User: The target is a GNAT family acetyltransferase from Pseudomonadota: MKIIQIKSMPEPKIIKELYSLNQDNVPALGSLSTETELEELIKLSDTSMYIFSNNEIIGFLVCFRERSKYHSPNYIFFNNNESKFMYVDRIAIKQNNINKGLGSLLYNKLYKLAALKQLPICCEVNTIPINQISLNFHYKNNFKPVGEYDFDDHSVVYLKKEDHYLNKQQL

The starting design is a 79-residue minibinder: MEFFGFGQSPEEDRILERLYRAYLEFEAEAKRRDGGRSPKEIFEEFLAKAPEEDREALENNPGLFLALRAAVRRYAARR

Folding the sequences together gives this model.
């Protein structure tokens, strides 16, 4: 098992697997109409990484920095309210690999990268419909609420993990 | 495949549903007494008068509290 940080666009087979994993997590993740949309998302990202094990991709995340061209309303909340940040746009774990600490594994790698740049980590989690597993996970990891928003069909809480917590967690 | 896992705890869903229904009953009574009160004021009173067990559950589970508050806010917005 290894974590691979994307430094250049992966070969098509890897993109296809990442796309399939994204689509298997819809609607919790935003749907992507094409594999090309995923490629564009990765190009726009500051940090994208995946977990590779037994010739299979079993998890990934995609993150954006402040002042990117990303247009999500949730991203825009942070871009309007934080001067510098690492925004987690999406994280997915393959269904048969959940509850094995792989989300923590990806986040622990991200904490190290964000700590080097002294960046808080930001994300949103559904409150309606409630995503209790994700809320509990983020609170346990010292994410704190910094806002809320009610969309037509769902509600979210905006969460922030301060950079000083990142240094403590790496130990 | 889900973000940080899949689905929600059925027990926590039941707790949220029970608390939300209790709020709706409380809100209906509060509006009968004084229809000019804001949803925020009614919600704060509901929390203050909630049984100790419910207050402790919400304090120990910030996600449950946030979800309840969001449900109440959405209900008020649709009236």
């Amino acid at each position: 098992m290894k974590i691979i940080q994307i430094k250049s666009m992966p070969e098509p087979k890897i993109i296809k697997e990442l796309y399939s994993l994204n689509q298997d997590n819809v609607p919790a993740l935003g749907s992507l109409s094409t594999e090309t949309e995923l490629e564009e998302l990765i190009k726009l990202s500051d940090t994208s990484m995946y977990i590779f094990s037994n010739n299979e991709i079993i998890g990934f995340l995609v993150c954006f920095r402040e002042r990117s061209k990303y247009h999500s309303p949730n991203y825009i909340f942070f871009n309007n309210n934080e001067s510098k940040f690492m925004y987690v746009d999406r994280i997915a774990i393959k269904q048969n690999n959940i509850n094995k600490g792989l989300g923590s594994l990806l986040y622990n790698k991200l904490y190290k990268l964000a700590a080097l740049k002294q960046l808080p980590i930001c994300c949103e989690v559904n409150t309606i419909p409630i995503n209790q597993i994700s809320l509990n996970f983020h609170y346990k990891n010292n994410f704190k609420p910094v806002g809320e928003y009610d969309f037509d069909d769902h509600s979210v809480v905006y969460l922030k993990k301060e950079d000083h917590y990142l240094n403590k967690q790496q130990l | 495949m889900e973000f940080f896992g899949f689905g929600q705890s059925p027990e926590e869903d039941r707790i949220l549903e029970r608390l939300y229904r209790a709020y709706l009953e409380f809100e209906a009574e509060a509006k009968r007494r004084d229809g000019g009160r804001s949803p925020k004021e009614i919600f704060e009173e509901f929390l203050a008068k909630a049984p100790e067990e419910d207050r402790e559950a919400l304090e120990n589970n910030p996600g449950l509290f946030l979800a309840l508050r969001a449900a109440v806010r959405r209900y008020a917005a649709r009236r």

Where does it sit?

Reply: The binder's N-terminal loop lies against target N25, I91 and F137, and its first helix meets I130 and Q132. Its fourth helix runs across target I128, I130, Y139 and V157, reaching the acidic E148 and D150. All structures and binding outcomes here come from computation, not measurement. Each round is compared with the reference, the best design so far.

User: The first round is L64E/A67V/A71P, in the fourth helix. Binder A67 packs against target I130, while L64 grazes I130 and Q132, and A71 grazes I128. Does this reduce affinity?

Reply: Yes, predicted affinity falls sharply, and no reliable binding pose emerges. Proline may disrupt the helix, or valine may crowd I130, but the substitutions cannot be judged separately.

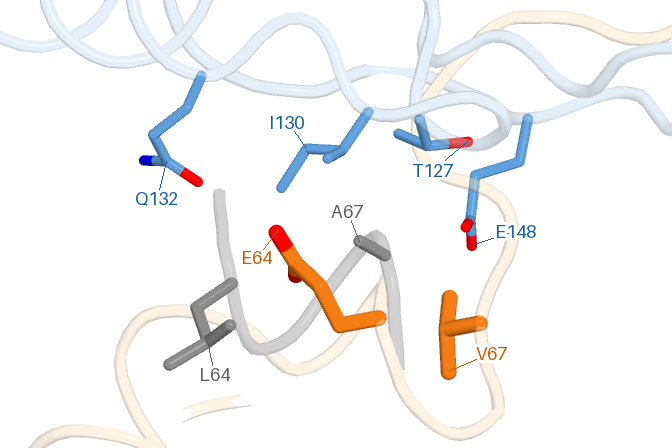
L64E and A67V near target T127, I130, Q132 and E148, with old side chains gray, new ones orange and target residues blue. In every panel, a dashed line is a polar contact in that particular model; some don't hold up in repeat predictions, and the text doesn't count them.

User: Binder F3 rests on target I91, Q8 touches I130 and hydrogen-bonds to its backbone, and L66 lies against Y139 and V157. Is F3Y/Q8Y/L66Y favourable?

Reply: No, it is predicted to be very unfavourable, with no convincing placement on the target. Any of the tyrosines might be too bulky or too polar for its spot.

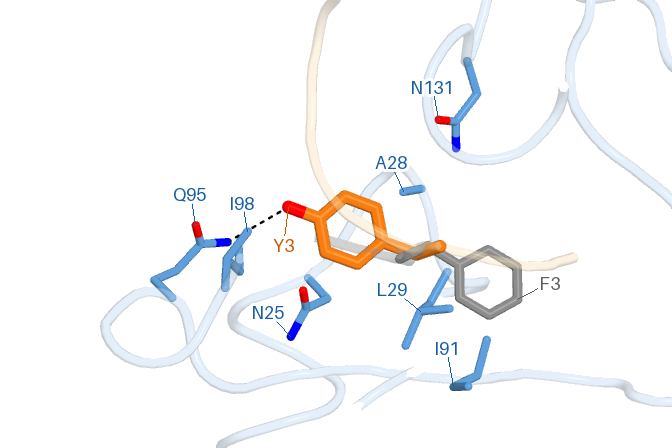
F3Y with target N25, A28, L29, I91 and N131.

User: In the binder's N-terminal loop, E2 makes a backbone hydrogen bond to target N25, F3 rests on I91, and F6 has no lasting contact. Would E2A/F3N/F6Y be a stronger or weaker candidate?

Reply: Stronger, the predictions say, and it becomes the reference. Binder A2 packs against target C123, pairs backbone to backbone with E124, and hydrogen-bonds through its backbone to S134. Binder N3 hydrogen-bonds with target A28, N126 and N131, while Y6 only brushes the surface around N25. Binder M1 leaves target Q95 and gains backbone hydrogen bonds with D89 and E124. The loop seems to reseat against the target's strands, though no single substitution can take the credit.

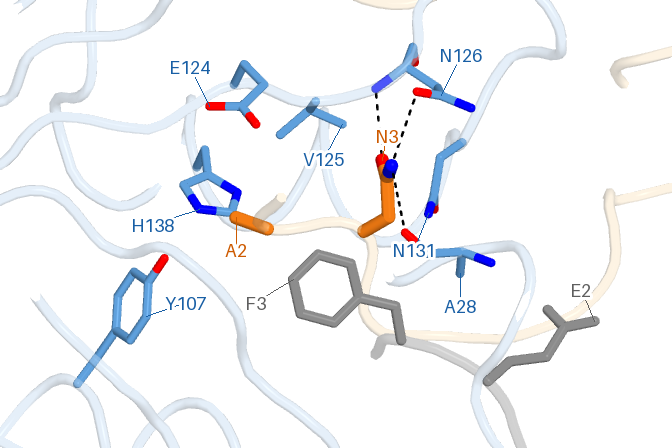
F3N and E2A with target A28, E124, V125, N126 and N131.

User: Binder Y6 makes that light contact, N61 hydrogen-bonds to target Q132, and A67 sits on I130. Does Y6R/N61F/A67V reduce affinity?

Reply: Yes, predicted affinity drops steeply, and the binder finds no dependable pose. Phenylalanine cannot make the side-chain hydrogen bonds of asparagine, and A67V also features in the first round. Both are suspects, but neither is isolated.

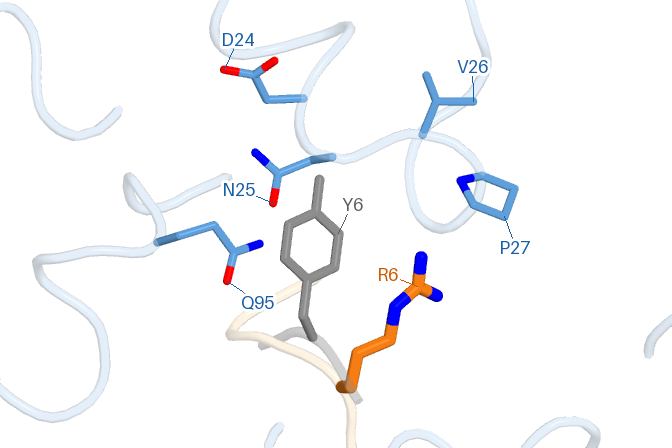
Y6R with target D24, N25, V26, P27 and Q95.

User: Binder A2 nestles against target C123 and E124, G63 skims I130, Q132 and L135, and R69 forms a salt bridge with E148. Is A2L/G63P/R69E favourable?

Reply: No, it looks highly unfavourable, with no trustworthy complex predicted. Glutamate would face a like charge at E148, and the other two substitutions add bulk close to the target. Any could be responsible.

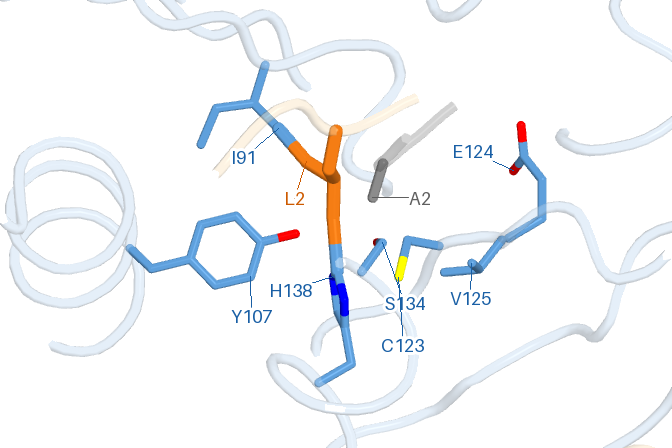
A2L with target I91, Y107, C123, E124 and H138.

User: Binder L64 only grazes target I130 and Q132. Would L64N be stronger or weaker?

Reply: Neither; predicted binding is about equal, and the reference stays. Binder N64 adds a hydrogen bond to target Q132. The position is probably peripheral, where bonding to the target offers little advantage over bonding to water.

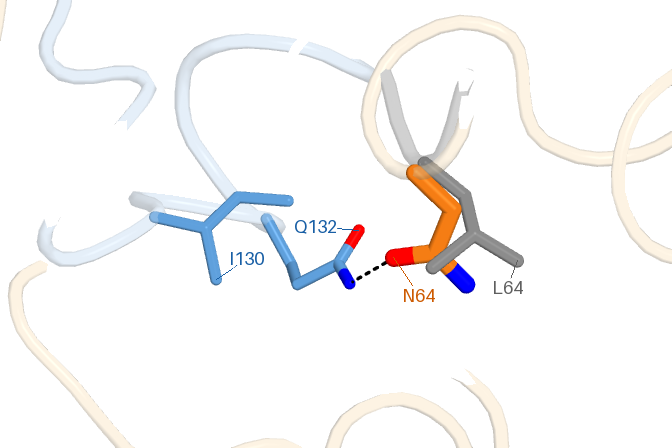
L64N with target I130 and Q132.

User: Binder A77, near the end of the fourth helix, has no consistent target contact. Does A77K reduce affinity?

Reply: No, predicted affinity seems steady, and the substitution is not kept. Binder K77 forms a salt bridge with target D150. That aspartate already pairs with binder R73, so another partner may add little.

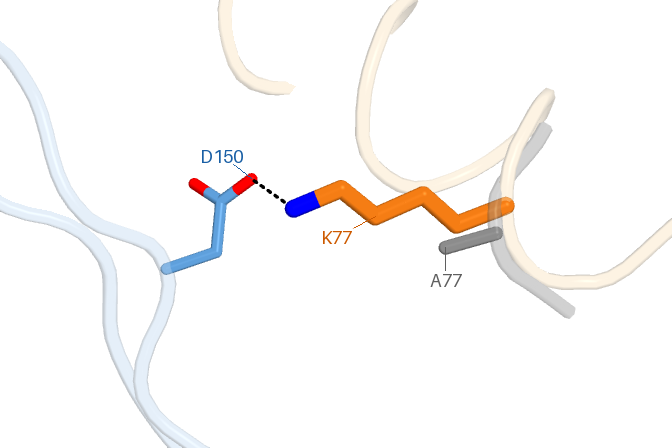
A77K with target D150.

User: Binder A71 lightly touches target I128. Is A71I favourable?

Reply: No, it is predicted to be unfavourable, so alanine stays. Binder I71 does pack against target I128, so the contacts alone don't explain the loss. Isoleucine branches close to the backbone and may suit this helix less well.

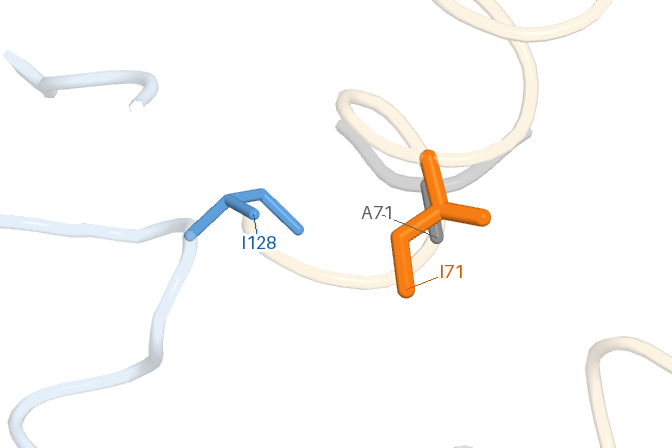
A71I with target I128.

User: Binder A67 packs against target I130. Would A67S be stronger or weaker?

Reply: Stronger, by prediction, and it joins the reference. Binder S67 keeps the I130 contact, touches target T127 and hydrogen-bonds to its backbone. Serine probably works because it supplies a hydroxyl while staying small. Valine, present in two poorly faring combinations, is bulkier and has no such group.

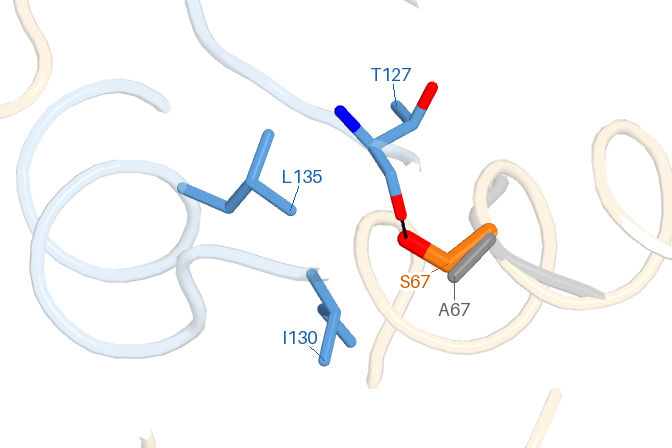
A67S with target T127, I130 and L135.

User: Binder R73 forms salt bridges with target E148 and D150. Does R73Q reduce affinity?

Reply: Yes, predicted affinity falls heavily, and this substitution alone leaves no credible pose. Glutamine is shorter and neutral, so the arginine's charge and reach probably anchor the helix to this acidic patch.

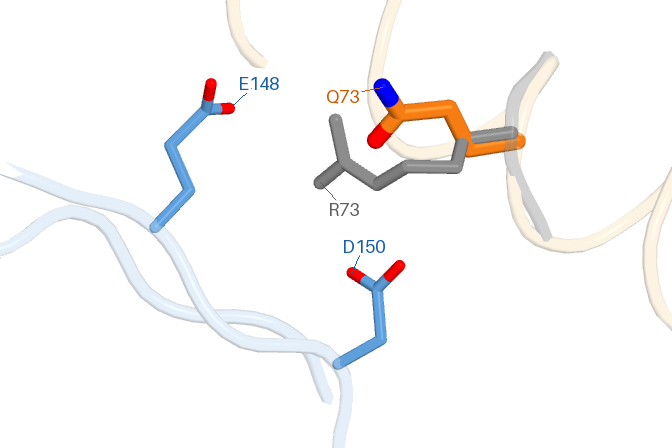
R73Q with target E148 and D150.

User: Binder G63, early in the fourth helix, just brushes target I130 and L135. Is G63A favourable?

Reply: No, it is predicted to be strongly unfavourable. Binder A63 packs against target L135, and the distant loop shifts: binder F4 gains target Y107, while M1 loses V156 and Y6 loses A28. Even a methyl group may push the helix out of place, which would also fit the result for the combination containing G63P.

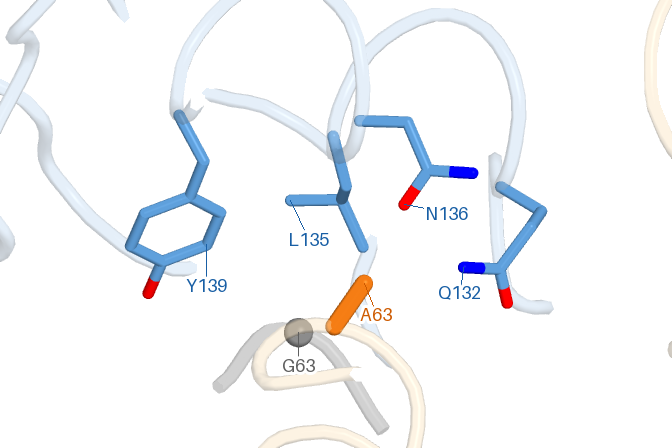
G63A with target Q132, L135, N136 and Y139.

User: Binder G5 skims target I98, N131 and I133, G63 lies by I130 and L135, and L66 packs against V157. Would G5Y/G63R/L66V be stronger or weaker?

Reply: Much weaker, it seems, with no reliable pose predicted. If alanine crowds position 63, arginine plausibly does too. The separate effects of G5Y and L66V remain unknown.

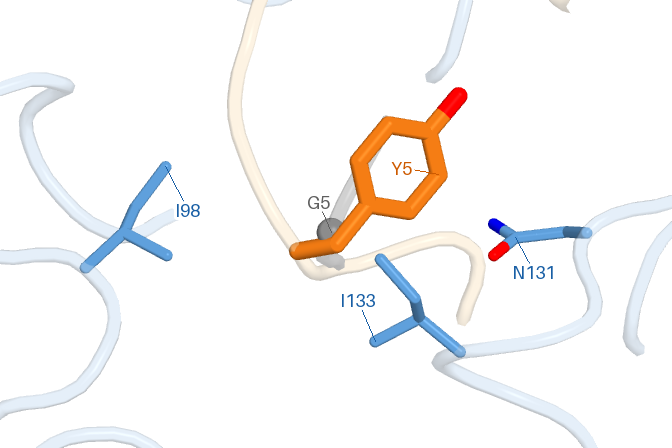
G5Y with target I98, N131 and I133.

User: Binder M1 packs against target E124 and V156, and its backbone hydrogen-bonds to D89 and E124. Does M1I reduce affinity?

Reply: Yes, predicted affinity decreases greatly. Binder I1 holds on to target E124 but loses D89 and V156. Its neighbour A2 loses its contacts with target C123, E124 and S134, while binder F4 picks up G103. Slender, flexible methionine apparently lets the loop seat in a way that branched isoleucine does not.

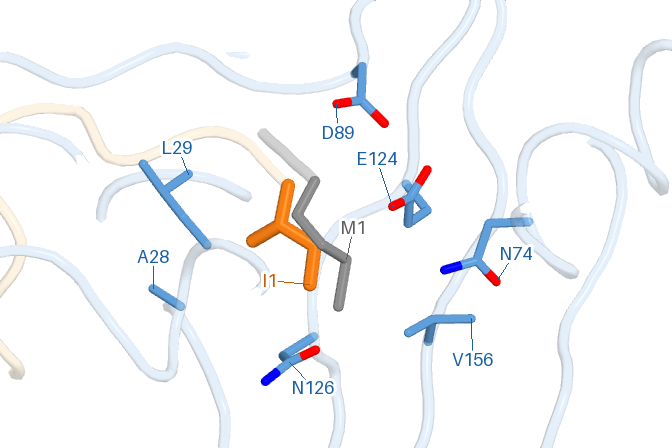
M1I with target N74, D89, E124, N126 and V156.

User: Binder A2 contacts target C123, E124 and S134, G63 brushes I130 and L135, and L64 grazes I130. Is A2Q/G63F/L64V favourable?

Reply: No, it is predicted to be very unfavourable, without a convincing pose. A ring at position 63 could be enough to explain that. Both variants that enlarge A2 also alter G63, so the room available at position 2 is uncertain.

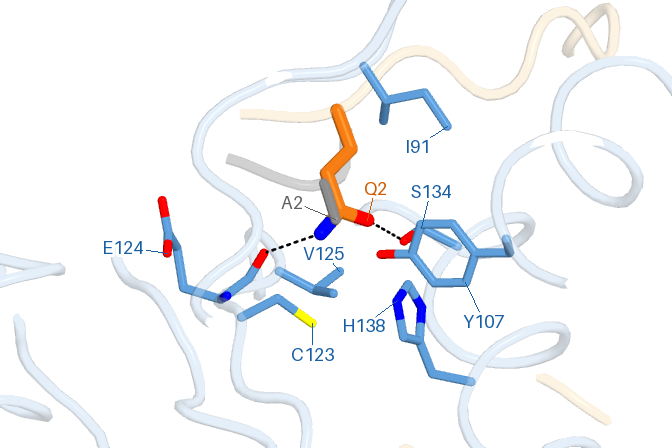
A2Q with target I91, Y107, C123, E124 and H138.

User: Binder D13, in the first helix, makes only slight contact with target I130. Would D13E be stronger or weaker?

Reply: Much stronger, the predictions say, and it becomes the reference. Binder E13 packs against target I130. Binder S9 now touches target Q132 and hydrogen-bonds to its backbone, and binder F4 gains S134. The charge is unchanged, so the benefit probably comes from the extra methylene's reach, perhaps helped by glutamate's greater preference for helices.

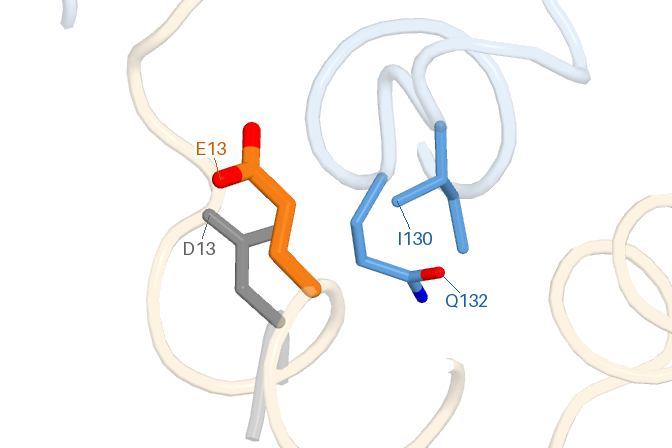
D13E with target I130 and Q132.

User: Which design comes out best overall?

Reply: The one carrying E2A/F3N/F6Y/D13E/A67S, which is predicted to bind far better than the start, with a confidently modelled interface.

Its sequence is: MANFGYGQSPEEERILERLYRAYLEFEAEAKRRDGGRSPKEIFEEFLAKAPEEDREALENNPGLFLSLRAAVRRYAARR

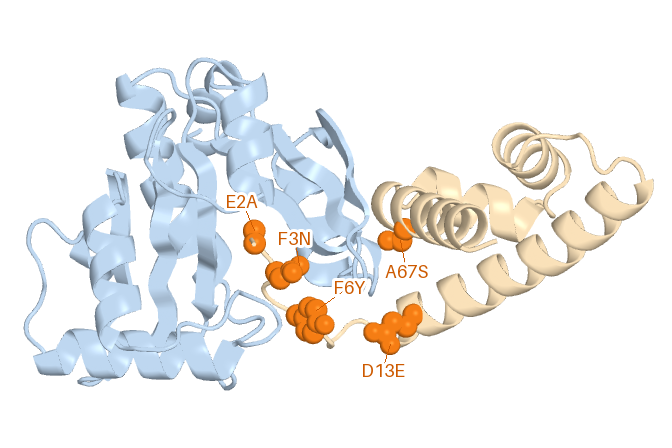
The whole final complex, with the target pale blue, the binder pale orange and the side chains that differ from the start as orange spheres.

User: What does this target want from a binder?

Reply: The predictions favour an N-terminal loop seated against the strands at target D89 and E124. That means methionine over isoleucine at binder position 1, followed by a small A2 and a hydrogen-bonding N3, though those two arrive together with Y6. Aromatic binder F4 packs against target I91, F137 and H138.

They also favour close packing around target I130, with a longer acidic side chain at binder 13, leucine at 16 and a small hydroxyl at 67 reaching the backbone of target T127. Binder P62 and L66 cover target Y139, with L66 also on V157. The acidic patch at target E148 and D150 favours arginine at binder 73, accompanied by R69, while binder R74 hydrogen-bonds to the backbone of target F151, D152 and H154.

The changes to avoid are a side chain at binder 63, isoleucine at 1 or 71, and neutral glutamine at 73. Extra polar contacts from binder 64 or 77 bring no clear predicted gain.